Mutating a nanobody against a Rhizobium HotDog domain protein

The target was a HotDog ACOT-type domain-containing protein from an unclassified Rhizobium, with this sequence: MECSDIPTGATNCLFAEMIFPEQANHYGTLYGAKGLEMMGRAAFVAASRFARQPVVMAATDSVRFRKPVPIGSLLEFTAVVTRCGHASMTVLVEATMENLTSGRRHQAMTGRFEMVAVNEHGRPAPLQNNCHVEILEETHS

The starting nanobody had this sequence: QVQLQESGGGLVQAGGSLRLSCAVSGISGDGGPTYWYRQAPGKQRELVAIILSDDETEYADSAKGRFTISRDNTKNTVYLQMDNLKPEDTAVYYCNAPLSLTNYWGQGTQVTVSS

Co-folded model of the target and the binder:
Amino acid sequence: MECSDIPTGATNCLFAEMIFPEQANHYGTLYGAKGLEMMGRAAFVAASRFARQPVVMAATDSVRFRKPVPIGSLLEFTAVVTRCGHASMTVLVEATMENLTSGRRHQAMTGRFEMVAVNEHGRPAPLQNNCHVEILEETHS
Amino acid sequence: QVQLQESGGGLVQAGGSLRLSCAVSGISGDGGPTYWYRQAPGKQRELVAIILSDDETEYADSAKGRFTISRDNTKNTVYLQMDNLKPEDTAVYYCNAPLSLTNYWGQGTQVTVSS
């Protein structure tokens, strides 16, 4: 039985979403606000896993839409906590689009999200991990 | 199958330089981001550097100004150039690539910096 856990430090979030017509503008490409929503979900998941505490989004520092994303594309989101402070986390998100018939892949969008751990009253709370998480056992054989 | 193989580690005196390589096999086309992590004895694994698909980079504070991450797409290889090395940089260095919803890790390469 293999014991295979992803090492932590700046925890990843990975997911994919296929782009359907109801998510697209009249030009047949993903609506920018929808892309932003998907990136925000990736950032939320990554920060939540990193902190194991309730989190909220406090800000975005940059969001770039590099290429139009046609209907029928697959978007793969990766999110990683790159930096943290007393209660805050910076999450870098990259979305890569894939044309499913050709297999071509391109960077579609990126974003940087400031996430904050909060207490039961919605106020900032200290990160209980002190910007560190336990490293889980790895199996490489 | 996707595999990551680190190389370039070794023993170096403080102030010296090393270049680590992360060779990626088993994929075609552009990948997503690639990360370098390190883990010193008794410490948690920490992020060192990131290179995105468009070659934009990020660095941990401990690496800024001394380390440079880069990529050669013709060789499917990501590099970490480490200059002005310090004993505190002693660690096993790992590359990581989240590809096709799977996190791939190399086996690691040891870097030891003596004073």

All structures and changes in binding described here came from computation, not experiment. Residues are numbered sequentially along each chain, without an antibody numbering scheme.

The site lay mostly on the target's β-strands, where L14, T78, V80, T82 and L92 offered nonpolar surface among charged residues such as E76, E94 and R105. The nanobody's CDR1 reached target R105, T78 and V80, its CDR2 lay against L92, E94 and R66, and its CDR3 covered L14 to A16 and E76. Each mutant was built on the current lead, initially the starting nanobody, and compared with it.

The D54P/P98R mutant was expected to reduce affinity greatly. In CDR2, proline gave up the salt bridge between D54 and target R66. In CDR3, arginine still lay against target L14 and T78, but brought a charge to a largely nonpolar patch. The nanobody shifted, and either mutation could have been responsible.

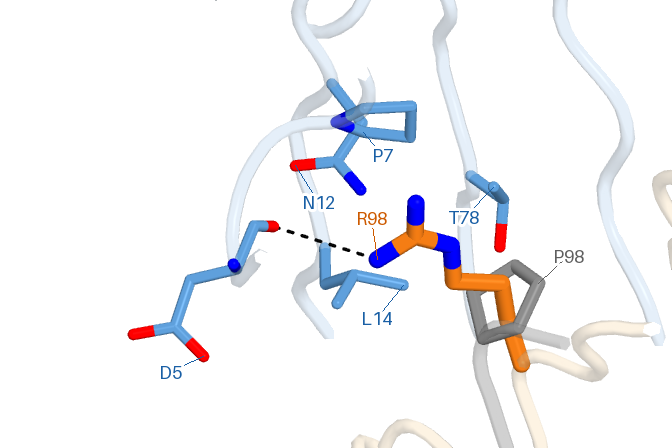
P98R is shown near target L14 and T78, with the old side chain in gray, the new one in orange and target residues in blue. Each close-up shows one of several predicted models, with close polar atoms joined by dashes; the text follows the consensus of the predictions, so the two can differ.

For Y35R/S53Q/L101I, the predicted effect was strongly negative. R35 in CDR1 kept tyrosine's contact with target V80 and added a hydrogen bond to T11. Q53 in CDR2 traded serine's hydrogen bonds to target E94 for contacts with H106 and Q107. In CDR3, L101 had fitted against target L14, F15, A16 and E76, whereas I101 only grazed E76 as the pose moved. Isoleucine branches closer to the backbone and may have fitted poorly, though its effect was not isolated.

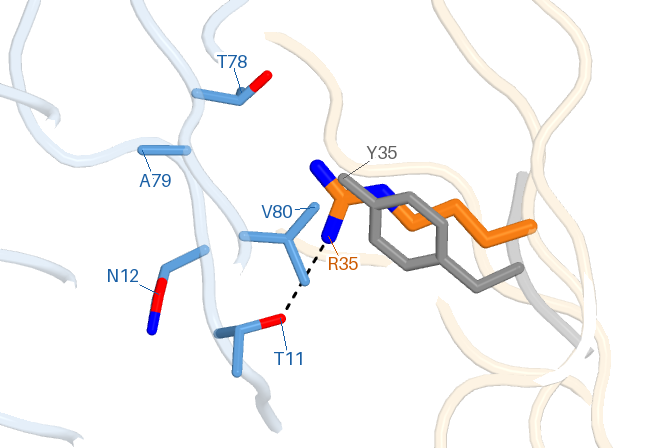
Y35R is shown with target T11, T78 and V80.

D30N left predicted affinity essentially unchanged. Both versions of this CDR1 residue rested against target R105 and formed a hydrogen bond with it, which suggested that the negative charge was dispensable. The mutation was not retained.

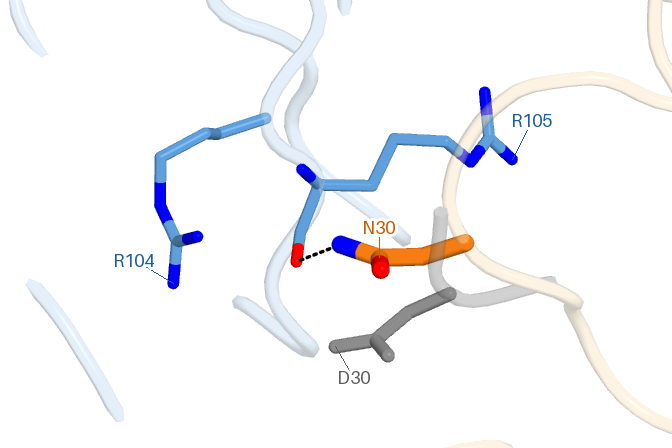
D30N is shown beside target R104 and R105.

The predicted effect of Y59L was neutral. This CDR2 position lost its backbone hydrogen bond to target R83, while nanobody D30 gained contacts around target R105 to Q107. The lost bond was perhaps minor or compensated for, and the current lead stayed.

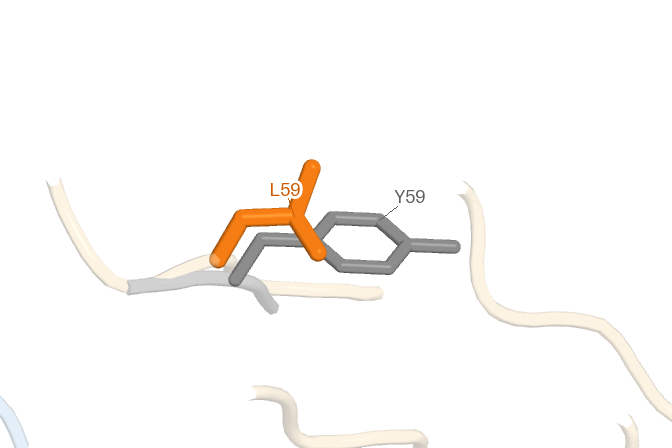
Y59L is shown with no target residue close enough to be drawn.

G32N made no appreciable difference to predicted binding. Glycine in CDR1 had only brushed target E94 and T96. Asparagine formed a hydrogen bond to target R105, but nanobody D30 lost its hold on that residue, so one contact apparently replaced another. Glycine was kept.

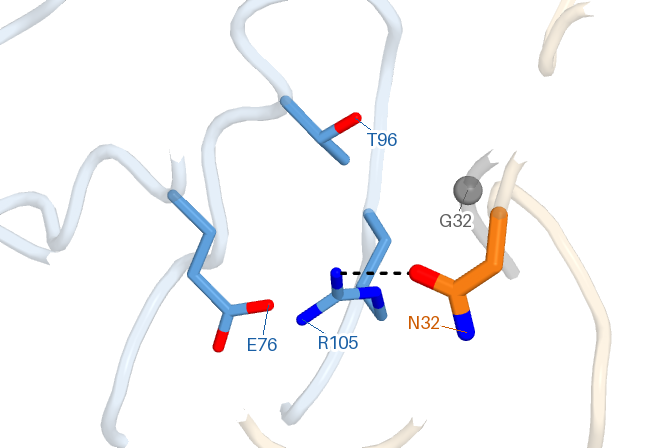
G32N is shown with target E76, T96 and R105.

A large reduction in affinity was predicted for P33H/L99R/N103L. Previously, P33 in CDR1 had rested on target T78, while in CDR3, L99 had skimmed E76 and N103 had bonded to N12. The mutant could not be placed reliably on the target, so its contacts offered no explanation.

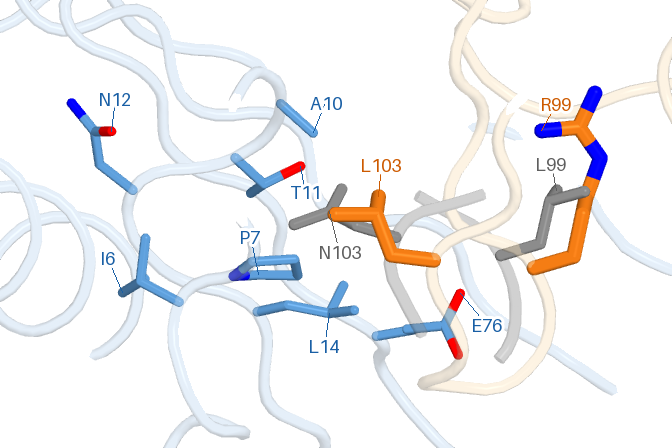
N103L and L99R are shown with target residues including N12, L14 and E76.

S100R was expected to enhance affinity, and it became the current lead. The contacts did not readily explain this, since serine's backbone hydrogen bond to target E76 gave way to a glancing contact. Attraction between the CDR3 arginine and nearby acidic residues was plausible, and later models showed R100 forming a salt bridge with target E98.

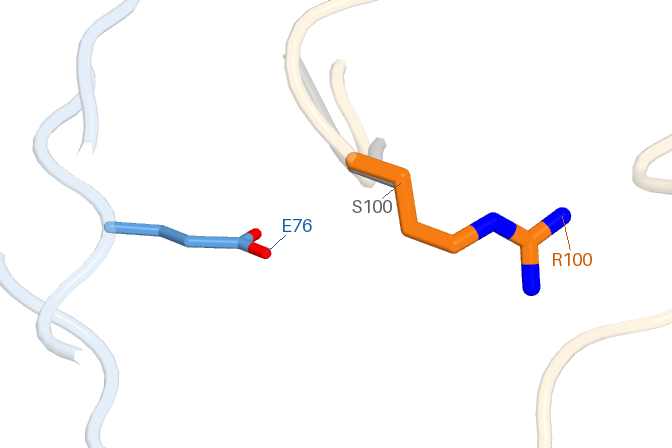
S100R is shown beside target E76.

With G32K, the predicted effect was negative. Lysine found no lasting partner, the pose shifted, and nanobody D30 and P33 lost contacts with target R105 and T78. Since asparagine had been tolerated here, lysine's length or charge seemed a likelier cause than the loss of glycine.

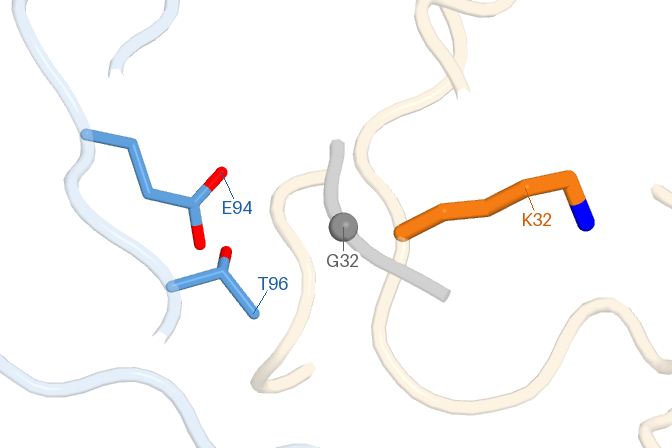
G32K is shown near target E94 and T96.

P33S/P98D was expected to reduce affinity sharply. S33 exchanged proline's contact with target T78 for a hydrogen bond to E94, while D98 remained against L14 and T78 in a shifted pose. Both charges tried at position 98 had now accompanied large predicted losses, hinting at a preference for a nonpolar residue, although neither was tested alone.

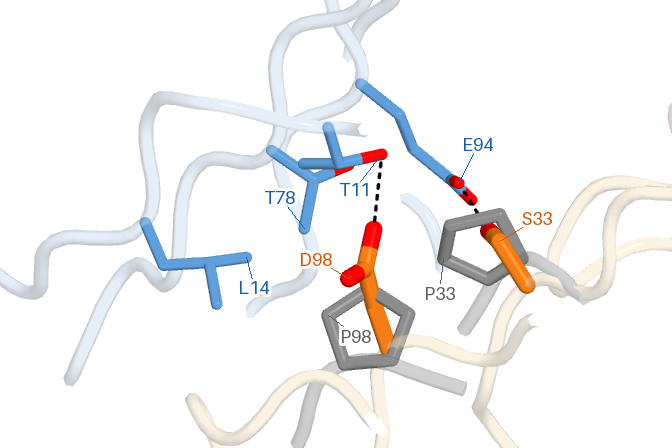
P98D and P33S are shown with target L14, T78 and E94.

The P33K/S53D/Y104P mutant also had a strongly negative predicted effect. K33 gained a salt bridge to target E94 but approached the positive R105, and D53 put a negative charge beside E94, where serine had been hydrogen bonded. Neither residue at CDR3 position 104 made a stable contact. Repulsion, or proline's constraint on the backbone, may have outweighed the new salt bridge.

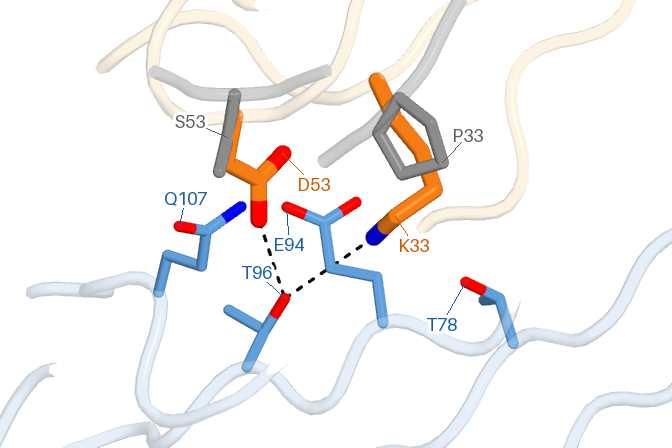
S53D and P33K are shown with target T78, E94, T96 and Q107.

Affinity was expected to fall with E56P/N103K. Position 56 in CDR2 touched the target only lightly before and after, and K103 settled against target N12. However, nanobody D54 lost its salt bridge to target R66, and nanobody N96 its hydrogen bond to N12. The cost may therefore have come through neighboring residues.

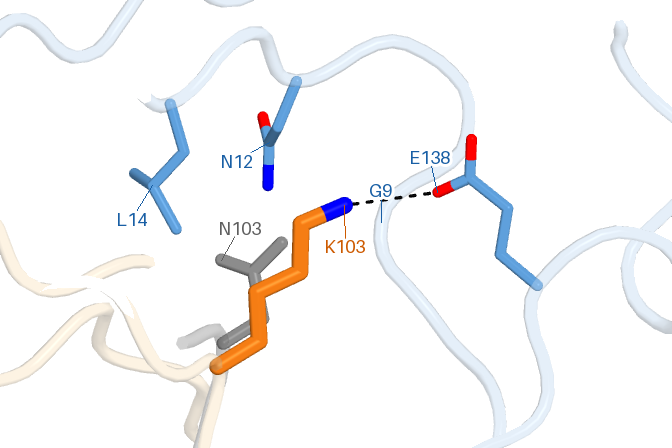
N103K is shown with target G9, N12, L14 and E138.

The single mutation L52N had a negative predicted effect. Leucine in CDR2 had packed against target L92 and E94, whereas asparagine made only faint contacts, and the adjacent S53 lost its backbone hydrogen bond to E94. Leucine's nonpolar bulk probably helped seat this loop.

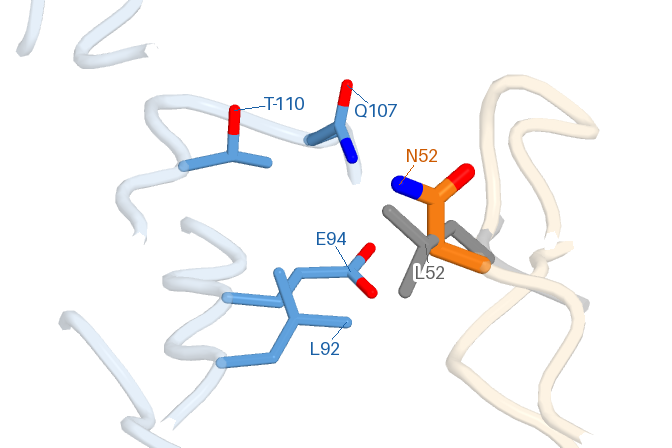
L52N is shown with target L92, E94, Q107 and T110.

For S53I/D54N, the predicted effect was positive, and both mutations entered the current lead. I53 kept the backbone hydrogen bond to target E94 and packed against E94, R105, H106 and Q107. N54 replaced the R66 salt bridge with a hydrogen bond to Q107. As the pose adjusted, nanobody G31 took over from D30 in bonding to R105. Charged residues have nonpolar stems that isoleucine can cover, which may have helped, but the two mutations were not separated.

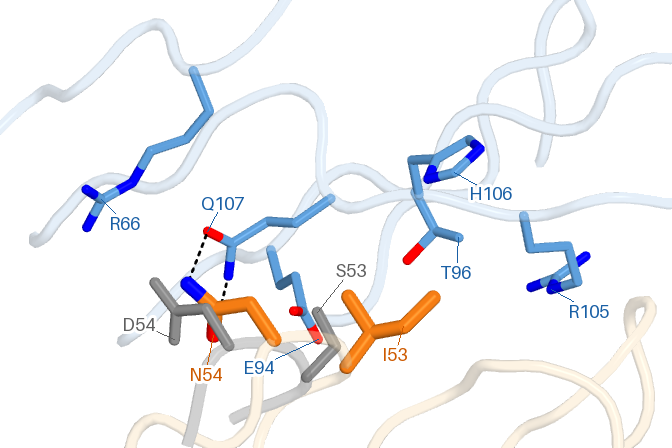
S53I and D54N are shown with target R66, E94, R105, H106 and Q107.

I50F/L99I was expected to reduce affinity. F50 in CDR2 added target T82 to the existing L92 contact, but I99 lost leucine's packing against target R105. The pose moved, and nanobody R100 lost the backbone hydrogen bond it had been making to target E76. Disturbance of CDR3 may have outweighed any benefit from the larger ring.

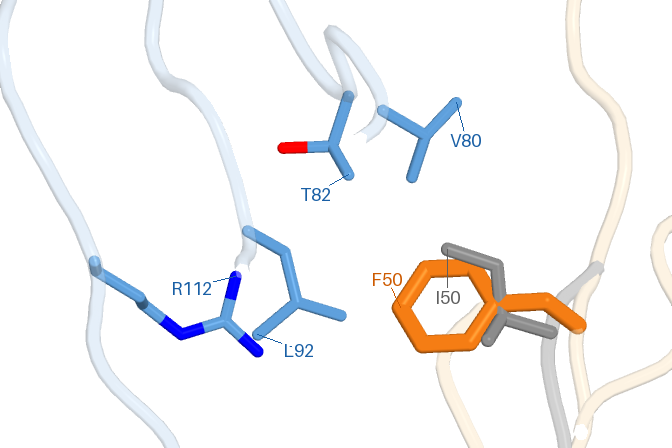
I50F is shown with target V80, T82, L92 and R112.

An enhancement of affinity was predicted for D30N/E58W/L99Y, which became the current lead. W58 in CDR2 kept the contact with target T82 but surrendered a salt bridge to R112. Y99 lay against target R105, as leucine had, while position 30 still only brushed it. Aromatic rings offer broad surfaces and can stack with arginine. Because D30N had been neutral earlier, the rings were the likelier contributors, although the contacts showed no clear gain.

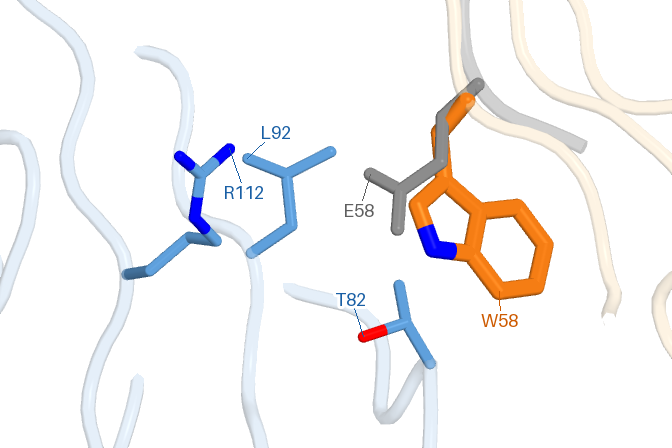
E58W is shown with target T82, L92 and R112.

G31T/Y35H/L101F gave a negative predicted effect. T31 preserved the backbone hydrogen bond to target R105, but the smaller H35 lost tyrosine's contact with V80. F101 touched target M1 and A16, abandoning L14, F15 and E76. As with isoleucine, another hydrophobic residue had not reproduced leucine's fit, suggesting that shape mattered, though position 35 had changed in both mutants.

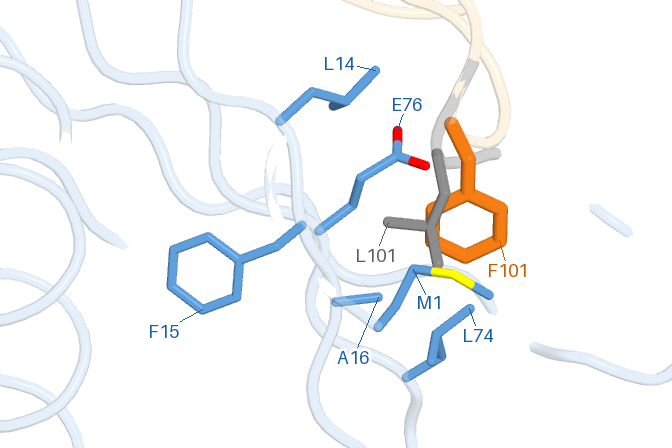
L101F is shown with target M1, L14, F15, A16 and E76.

G31L/L52R/R100Y was expected to reduce affinity. L31 lost the backbone hydrogen bond to target R105. R52 kept leucine's contact with target E94 and reached T110, but formed no salt bridge. Y100 bonded to R105 in place of arginine's links to target E76 and E98. The pose shifted, and new CDR1 hydrogen bonds to R105 apparently did not compensate.

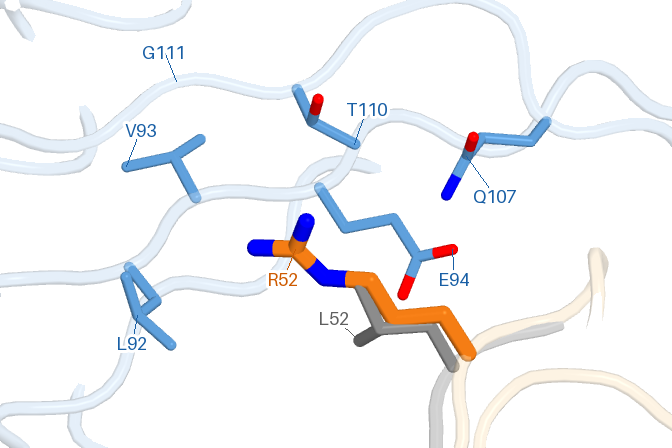
L52R is shown with target L92, E94, Q107 and T110.

The predicted effect of W58G was negative. Removing the side chain removed its packing against target T82. This supported a role for bulk at position 58, without establishing that tryptophan alone surpassed the original glutamate.

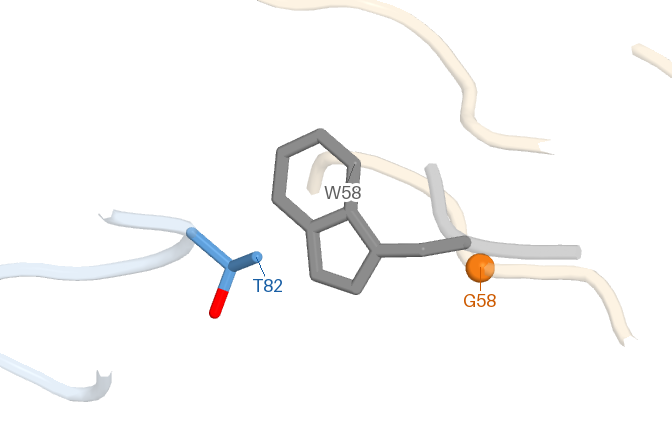
W58G is shown beside target T82.

The best design was therefore D30N/S53I/D54N/E58W/L99Y/S100R. Its interface was modelled with confidence, and its predicted binding was far better than that of the starting nanobody.

Its sequence was: QVQLQESGGGLVQAGGSLRLSCAVSGISGNGGPTYWYRQAPGKQRELVAIILINDETWYADSAKGRFTISRDNTKNTVYLQMDNLKPEDTAVYYCNAPYRLTNYWGQGTQVTVSS

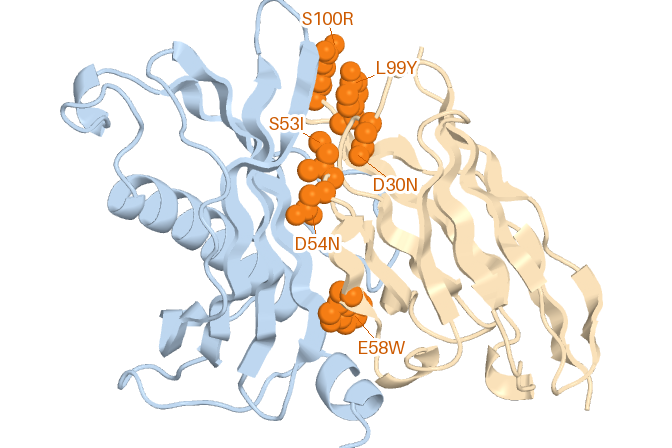
The final complex is shown with the target in pale blue, the nanobody in pale orange and the side chains that differ from the start as orange spheres.

Overall, the predictions favored close packing across the target's strands, supported by backbone hydrogen bonds to target E76, E94 and R105. Single mutations gave the clearest evidence, favoring nonpolar leucine at nanobody position 52 against target E94, a substantial side chain at 58 against T82, and arginine at 100 near E76 and E98. Combined mutations pointed less certainly to hydrophobic I53 and neutral, polar N54 near target Q107, and to aromatic Y99 against R105. They also supported keeping Y35 on target V80, P33 near T78, and P98 and L101 on the patch around L14.

The predictions disfavored lysine at nanobody position 32 and asparagine at 52. Mutants carrying a charge at 98, an acid at 53, new prolines or replacements for L101 also fared poorly, though always with other mutations present. Salt bridges to target R66 from position 54 and to R112 from position 58 appeared expendable, so the models favored a well-fitting side chain over charge pairing at those positions.